Mutating a helical minibinder against an anti-sigma factor antagonist

The target is an anti-sigma factor antagonist from a Leptospiraceae bacterium. Its site combines a largely nonpolar helical surface (S60, A61, V63, G64, V92, V95, L96, F98) with loops carrying K24, D26, A27, K28, Y57, I58 and A59. All structures here are computed, and effects on binding are inferred from their modelled interfaces rather than measured.

Target sequence: MSDSSLSIQKQESGGVTIVKVAGKLDAKTAPGLNNELKGLIAVGKVKLVIDMSGVSYIASAGVGTLKANLVAAKKASGDLRLAGLTSEVRDVLDVLGFTKLFVVTPSVADAMNGL

Starting binder, 72 residues: SLTLLERILRILEVLMRREGDDPEAREAAFNLQIETMRDNGLSEEEFERFEKRFAELSAEWDEELRREREEQ

Predicted starting complex, target first:
């Protein structure tokens, strides 16, 4: 029995969809987040802020999910921004060289600026 | 002064140490690095070196997991 879990909560604010994620973002949980993000983009919600403040761990599958949906959102003339990275998650993105692909901000409010 | 391939191989080693006990996680780590290699136009020889290293790291994990099962 796996103890990997992820909660996903969505909120709309000013034309931006805020996706609050908490738990571990790994090979077991990334598909659920991928399904949620792809679904949002498919219905035209392409201005996305991922509130990462509750994410304690990220693995390659999670990074891949974020990157794939960034690409999809940008292709649809939107964006996918990351807010509130924990130090563990930021370190992983830095090592992989993916931090610069995203707009990364301390808070959701900062990420919403200019969307 | 590492080459791009050498940096990619070092990153793969880090990811495999973190996640390599799960075959699905290995595939995700592999795919992330393959995307970087494609984006930067690495050669067929460089892809072969990467794939060989991935197979080596995967085999090391398979052996480690086999030993752990035998010790239980």
């Amino acid at each position: 029995m796996s103890d990997s879990s992820l909660s996903i909560q969505k909120q709309e604010s000013g034309g931006v969809t805020i996706v609050k994620v908490a738990g571990k973002l790994d090979a077991k949980t990334a598909p659920g987040l991928n399904n949620e993000l792809k679904g949002l983009i498919a219905v035209g919600k392409v201005k996305l802020v991922i509130d990462m403040s509750g994410v304690s761990y990220i693995a390659s599958a999670g990074v891949g999910t974020l990157k794939a949906n960034l690409v999809a959102a940008k292709k649809a003339s939107g964006d996918l921004r990351l807010a509130g990275l924990t130090s563990e998650v930021r370190d992983v993105l830095d090592v992989l060289g993916f931090t610069k692909l995203f707009v990364v901000t301390p808070s959701v409010a900062d990420a919403m600026n200019g969307l | 002064s590492l080459t791009l391939l050498e940096r990619i191989l070092r990153i793969l080693e880090v990811l495999m140490r973190r996640e390599g006990d799960d075959p699905e996680a290995r595939e995700a780590a592999f795919n992330l690095q393959i995307e970087t290699m494609r984006d930067n136009g690495l050669s067929e020889e460089e892809f072969e070196r990467f794939e060989k290293r991935f197979a080596e790291l995967s085999a090391e994990w398979d052996e480690e997991l086999r030993r752990e099962r035998e010790e239980q």

Each variant is made from, and compared with, the best design so far, called the incumbent. All mutations are in the binder.

1. The first variant combines V14->R and R18->H in helix 1 with A28->L in helix 2. V14 has no stable partner; R18 touches target Y57, hydrogen-bonds to the I58 backbone and pairs with E88; A28 rests on target S60 and A61. Binding is predicted to be greatly impaired. The pose shifts: R14 reaches target E88 and D91, but H18 keeps only Y57, and binder E19 loses its packing on target A59 and S60. The new polar contacts apparently fail to compensate.

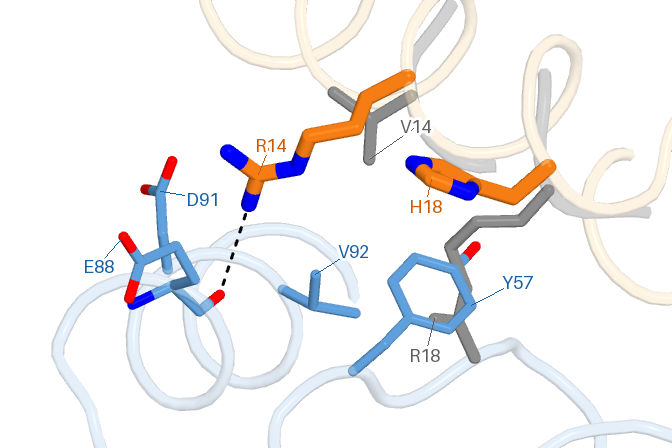
R18->H and V14->R near target Y57, E88 and D91, with old side chains gray, new ones orange and target residues blue. The close-ups each come from a single predicted structure, whose polar contacts are dashed; the text goes by what most predictions agree on, which may be fewer bonds.

2. I11->L, E19->R and E35->R alter residues that respectively touch target L96, hydrogen-bond to S60 and form a salt bridge with K67. The variant underperforms badly in silico and cannot be placed reliably. Both glutamates reverse charge, and R35 may repel target K67.

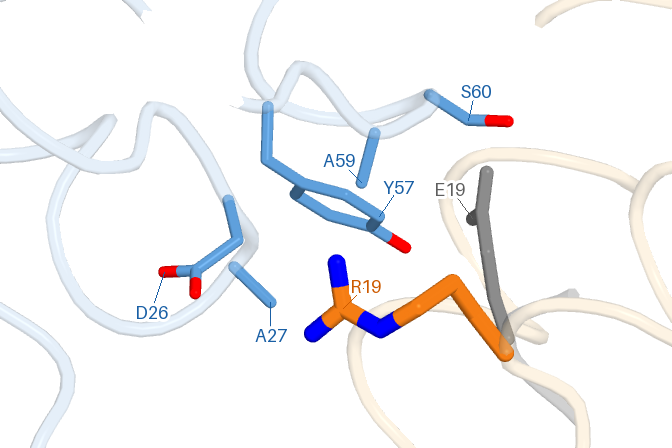
E19->R beside target D26, A59 and S60.

3. V14->R and R18->H recur without the mutation at 28, replacing an unengaged valine and the arginine spanning target Y57, I58 and E88. By the model, binding is far less likely, and no dependable pose emerges. This pair therefore suffices for the predicted damage, possibly because the starting pose relies on the reach of R18.

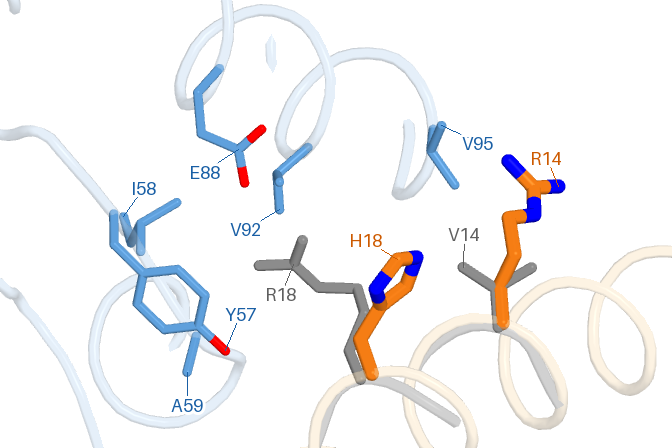
R18->H and V14->R with target Y57, I58 and E88.

4. R18->H is now paired with L32->I, in helix 2, where leucine lies against target S60, V63, L96 and F98. The pair is predicted to impair binding severely, leaving the pose uncertain. Isoleucine preserves the nonpolar character, so losing the arginine's polar contacts is a plausible, though unisolated, cause.

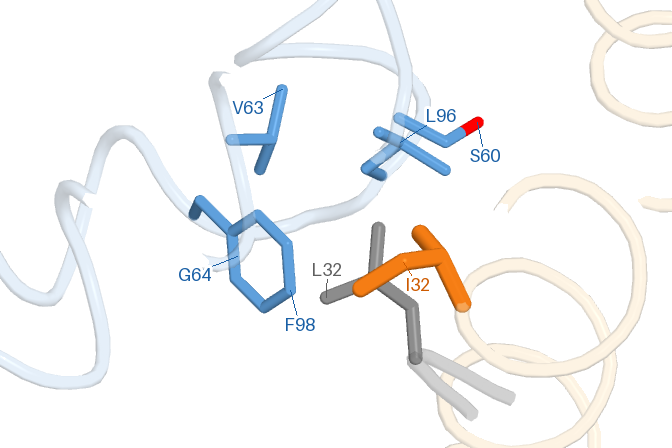
L32->I among target S60, V63, L96 and F98.

5. L15->W, D22->L and L32->H change two leucines that meet target L96 and a loop aspartate paired with target K28. In silico the variant falls far behind, with no trustworthy placement. Removing a salt bridge and putting polar histidine against a nonpolar patch could each contribute.

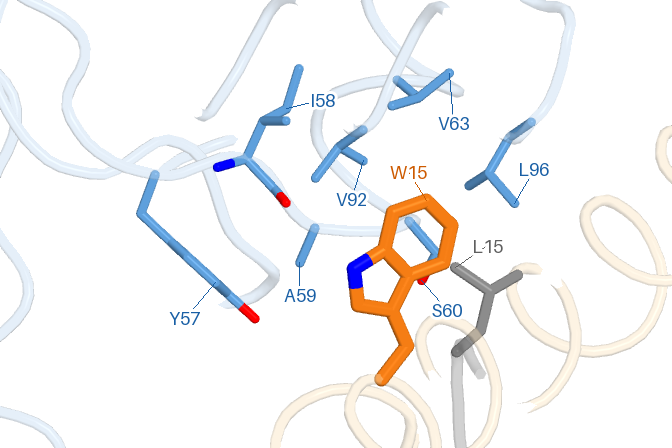
L15->W near target I58, V63 and L96.

6. L15->V, E19->D, A28->L and L32->E all affect residues contacting target S60 or L96. The model finds binding much less likely and settles on no pose. Burying the charge of E32 against target V63, L96 and F98 would probably be costly.

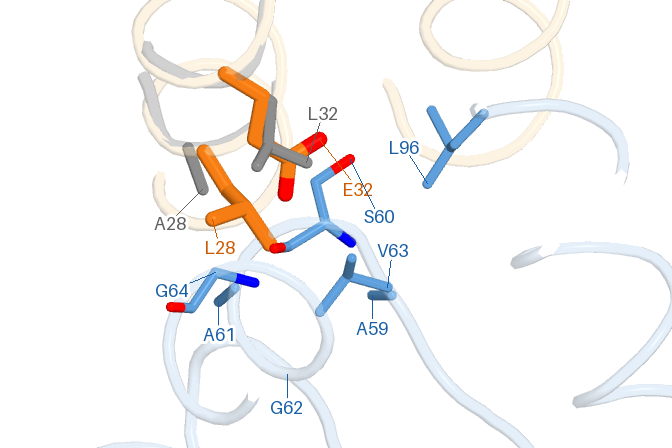
L32->E and A28->L facing target S60, A61 and V63.

7. R18->N, A28->S and D39->Y replace the partner of target E88, the alanine on S60 and A61, and an aspartate grazing K67. Predicted binding deteriorates sharply, and the complex is poorly defined. Asparagine lacks arginine's length and charge, which may explain part of the loss.

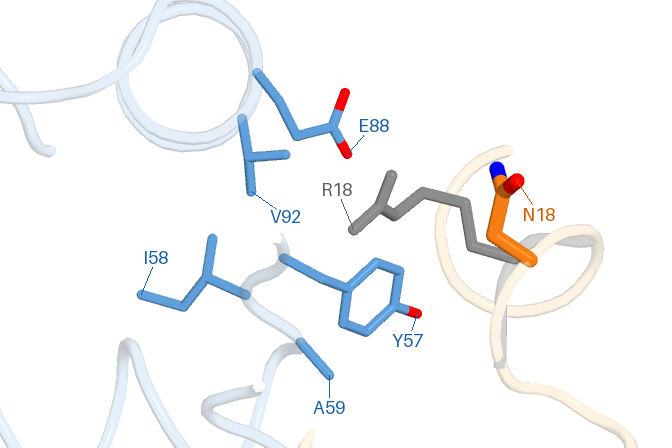
R18->N with target Y57, I58 and E88.

8. L15->I, R18->K, A25->L and A28->V alter residues touching target L96, Y57, A27 (faintly) and S60, respectively. This variant underperforms heavily in silico, without a credible pose. Keeping a positive charge at 18 does not protect this combination, and the individual effects cannot be separated.

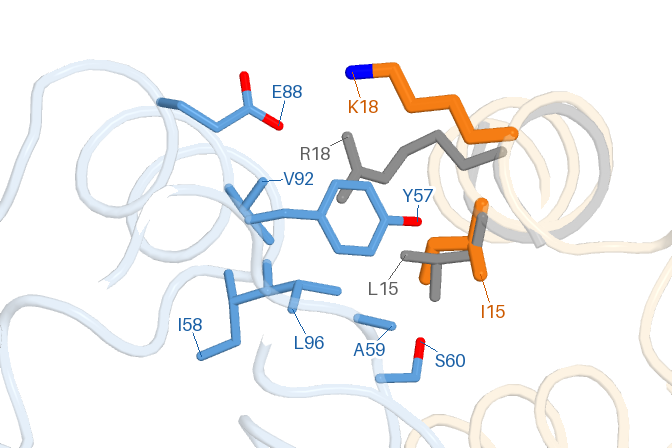
R18->K and L15->I near target Y57, E88 and L96.

9. L15->P, R18->S, E19->M and L32->Y replace both leucines on target L96 and the hydrogen-bonding partners of target I58 and S60. Binding becomes far less likely by the model, which offers no firm placement. Proline probably distorts helix 1 just where polar contacts are also being removed.

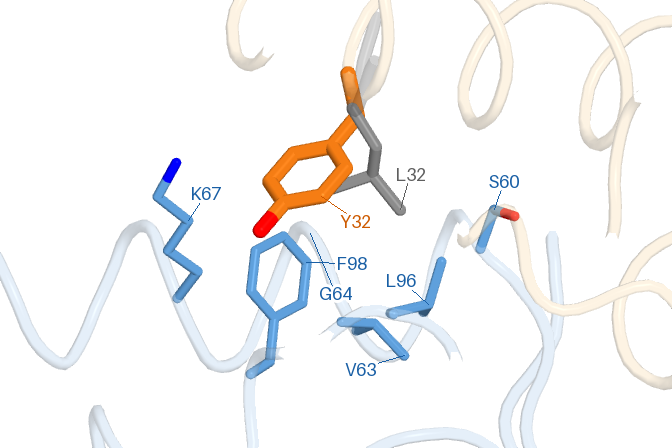
L32->Y against target V63, L96 and F98.

10. E24->Y and E35->Q, both in helix 2, change a residue skimming target A27 and the salt-bridge partner of target K67. They are predicted to impair binding. Y24 remains peripheral and neutral Q35 only brushes K67, so the lost charge pair is the likely reason.

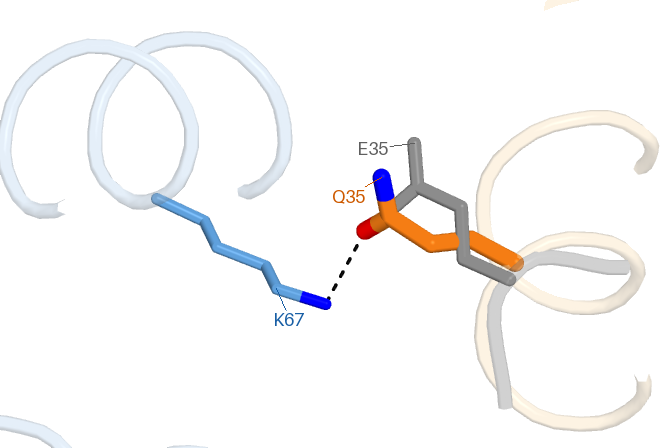
E35->Q opposite target K67.

11. L15->W, A28->L and L32->I alter the nonpolar residues on target L96, S60 and A61, and V63 and F98. The combination is predicted to improve binding and becomes the incumbent. In a shifted pose, W15 covers target A59, S60, V63 and L96 and hydrogen-bonds to the I58 backbone. Binder R18 gives up that bond and its salt bridge, while R7 and I11 gain target partners. Tryptophan plausibly supplies both broad packing and a donor, although no mutation is isolated; each has appeared in an unsuccessful combination.

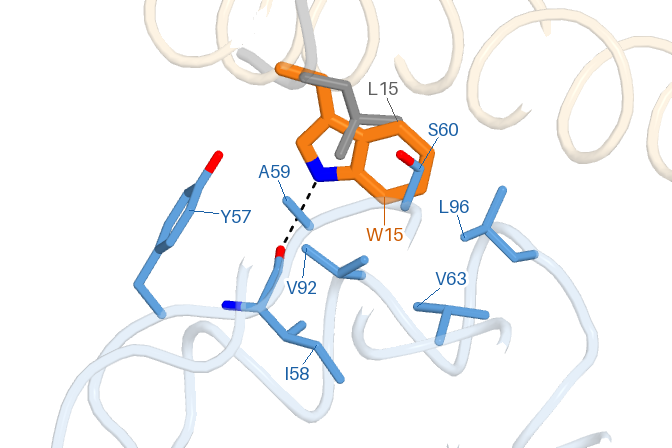
L15->W among target I58, A59, S60, V63 and L96.

12. I11->A and E19->D shorten two residues of helix 1. I11 now lies on target V92 and V95, while E19 hydrogen-bonds to the target A27 backbone, close to the like-charged D26. The variant is much less likely to bind, by the model, and its pose is unresolved. Alanine may be too small to cover the valines.

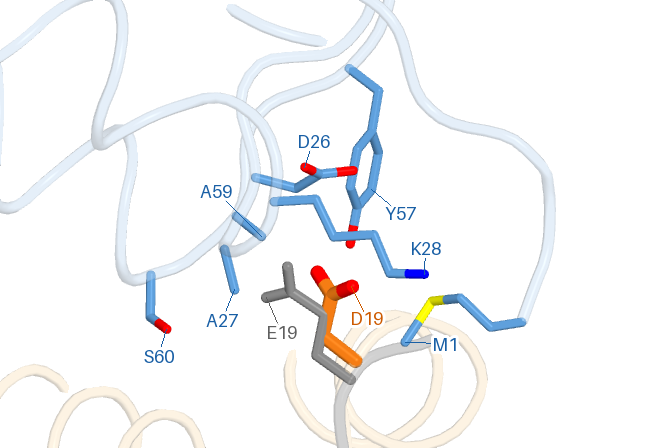
E19->D beside target D26, A27 and K28.

13. R7->L, I11->R and L28->V replace the salt-bridge partner of target D91, the isoleucine on V92 and V95, and the leucine on S60 and A61. A large loss of binding is predicted, with no reliable complex. Arginine at 11 would bring charge onto nonpolar valines, again suggesting a need for hydrophobic bulk there.

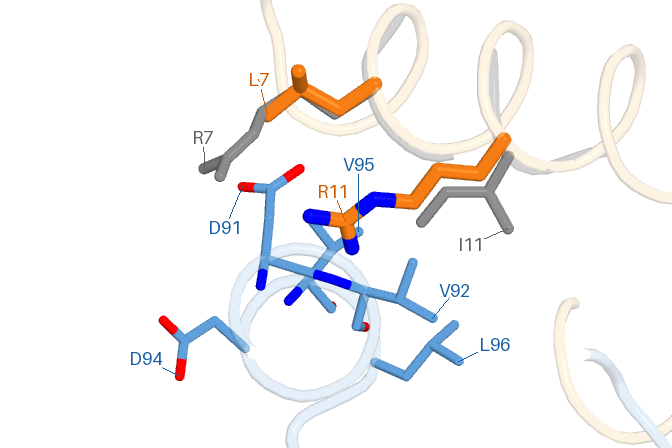
I11->R and R7->L near target D91, V92 and V95.

14. The next variant carries R18->Q, A25->T, Q33->E and E35->D. R18 touches target Y57 near the like-charged K24, the A25 backbone hydrogen-bonds to target S60, and Q33 and E35 graze target L96 and K67. Predicted binding is essentially unchanged, and the incumbent stays. Q18 retains Y57, while T25 loses the backbone bond and D35 has no lasting contact. Arginine at 18 thus seems dispensable in this pose, though gains and losses may cancel.

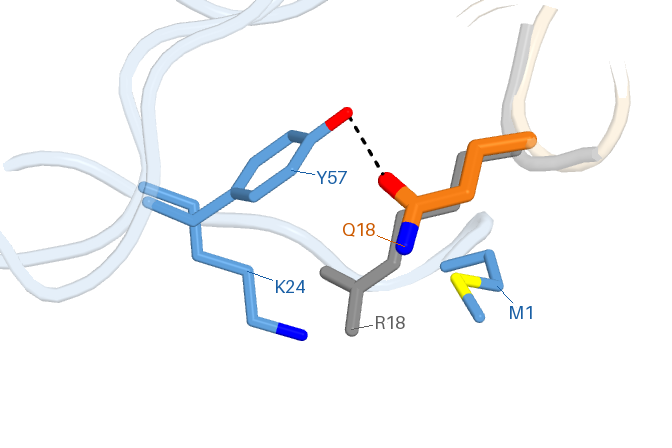
R18->Q with target K24 and Y57.

15. I8->L and R17->A, in helix 1, replace a residue just reaching target V95 and one without a stable partner. The variant outperforms the incumbent in silico and succeeds it. L8 settles on V95, binder T36 gains a hydrogen bond to the target L96 backbone, and A17 stays unengaged. Leucine's shape probably suits this surface better, though A17 could act indirectly.

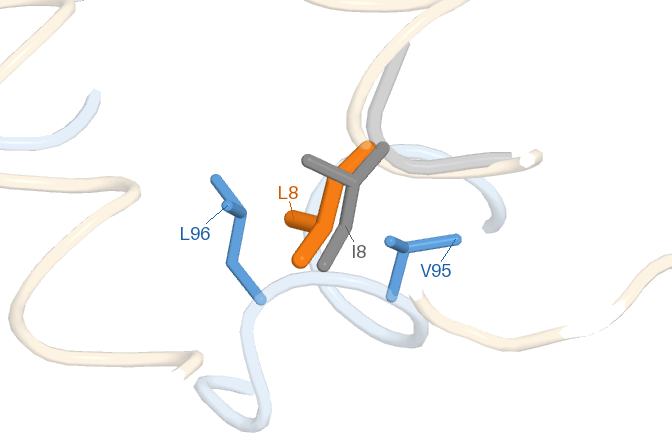
I8->L beside target V95 and L96.

16. R7->K, R18->H and E19->D come with A55->D in helix 3. The first three residues contact target D91 and V95, Y57, and A27, respectively; A55 has no steady partner. Together the mutations are predicted to improve binding and are kept. H18 adds a hydrogen bond and packing with target D26, a possible source of the gain. K7 keeps V95 but loses the salt bridge, and D55 remains unengaged. D19 preserves the glutamate's contacts, which points to I11->A as the likelier liability in variant 12.

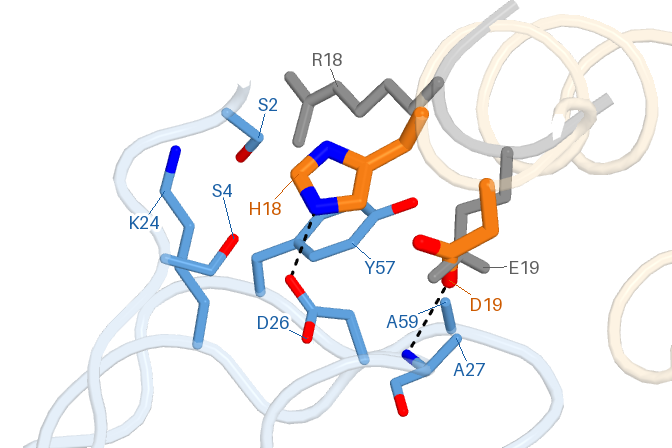
E19->D and R18->H near target D26, A27 and Y57.

Variant 16 is the best design overall, far ahead of the start in silico and with a confidently predicted interface. It accumulates R7->K, I8->L, L15->W, R17->A, R18->H, E19->D, A28->L, L32->I and A55->D.

Final sequence: SLTLLEKLLRILEVWMAHDGDDPEARELAFNIQIETMRDNGLSEEEFERFEKRFDELSAEWDEELRREREEQ

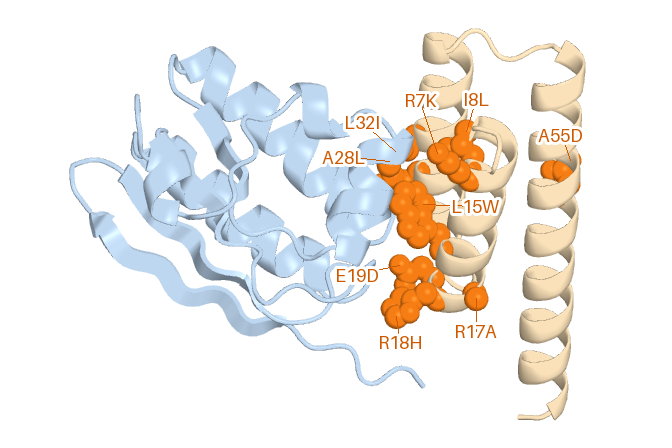
The final complex, target pale blue and binder pale orange, with side chains differing from the start as orange spheres.

The predictions favor a nonpolar centre: binder W15 on target A59, S60, V63 and L96, with its hydrogen bond to the I58 backbone, supported by L28 on target S60 and I32 on target V63, L96 and F98. Binder positions 8 and 11 suit sizeable aliphatic side chains against target V95 and, for 11, V92. Around them, the favored polar contacts are histidine at 18 to target D26, an acid at 19 to the target A27 backbone, and threonine at 36 to the target L96 backbone. The predictions disfavor combinations with small or charged residues at 11, polar residues at 32, or proline at 15. Salt bridges depend on the pose: those of binder R18 and E35 appear valuable at the start, yet the best predicted design has neither.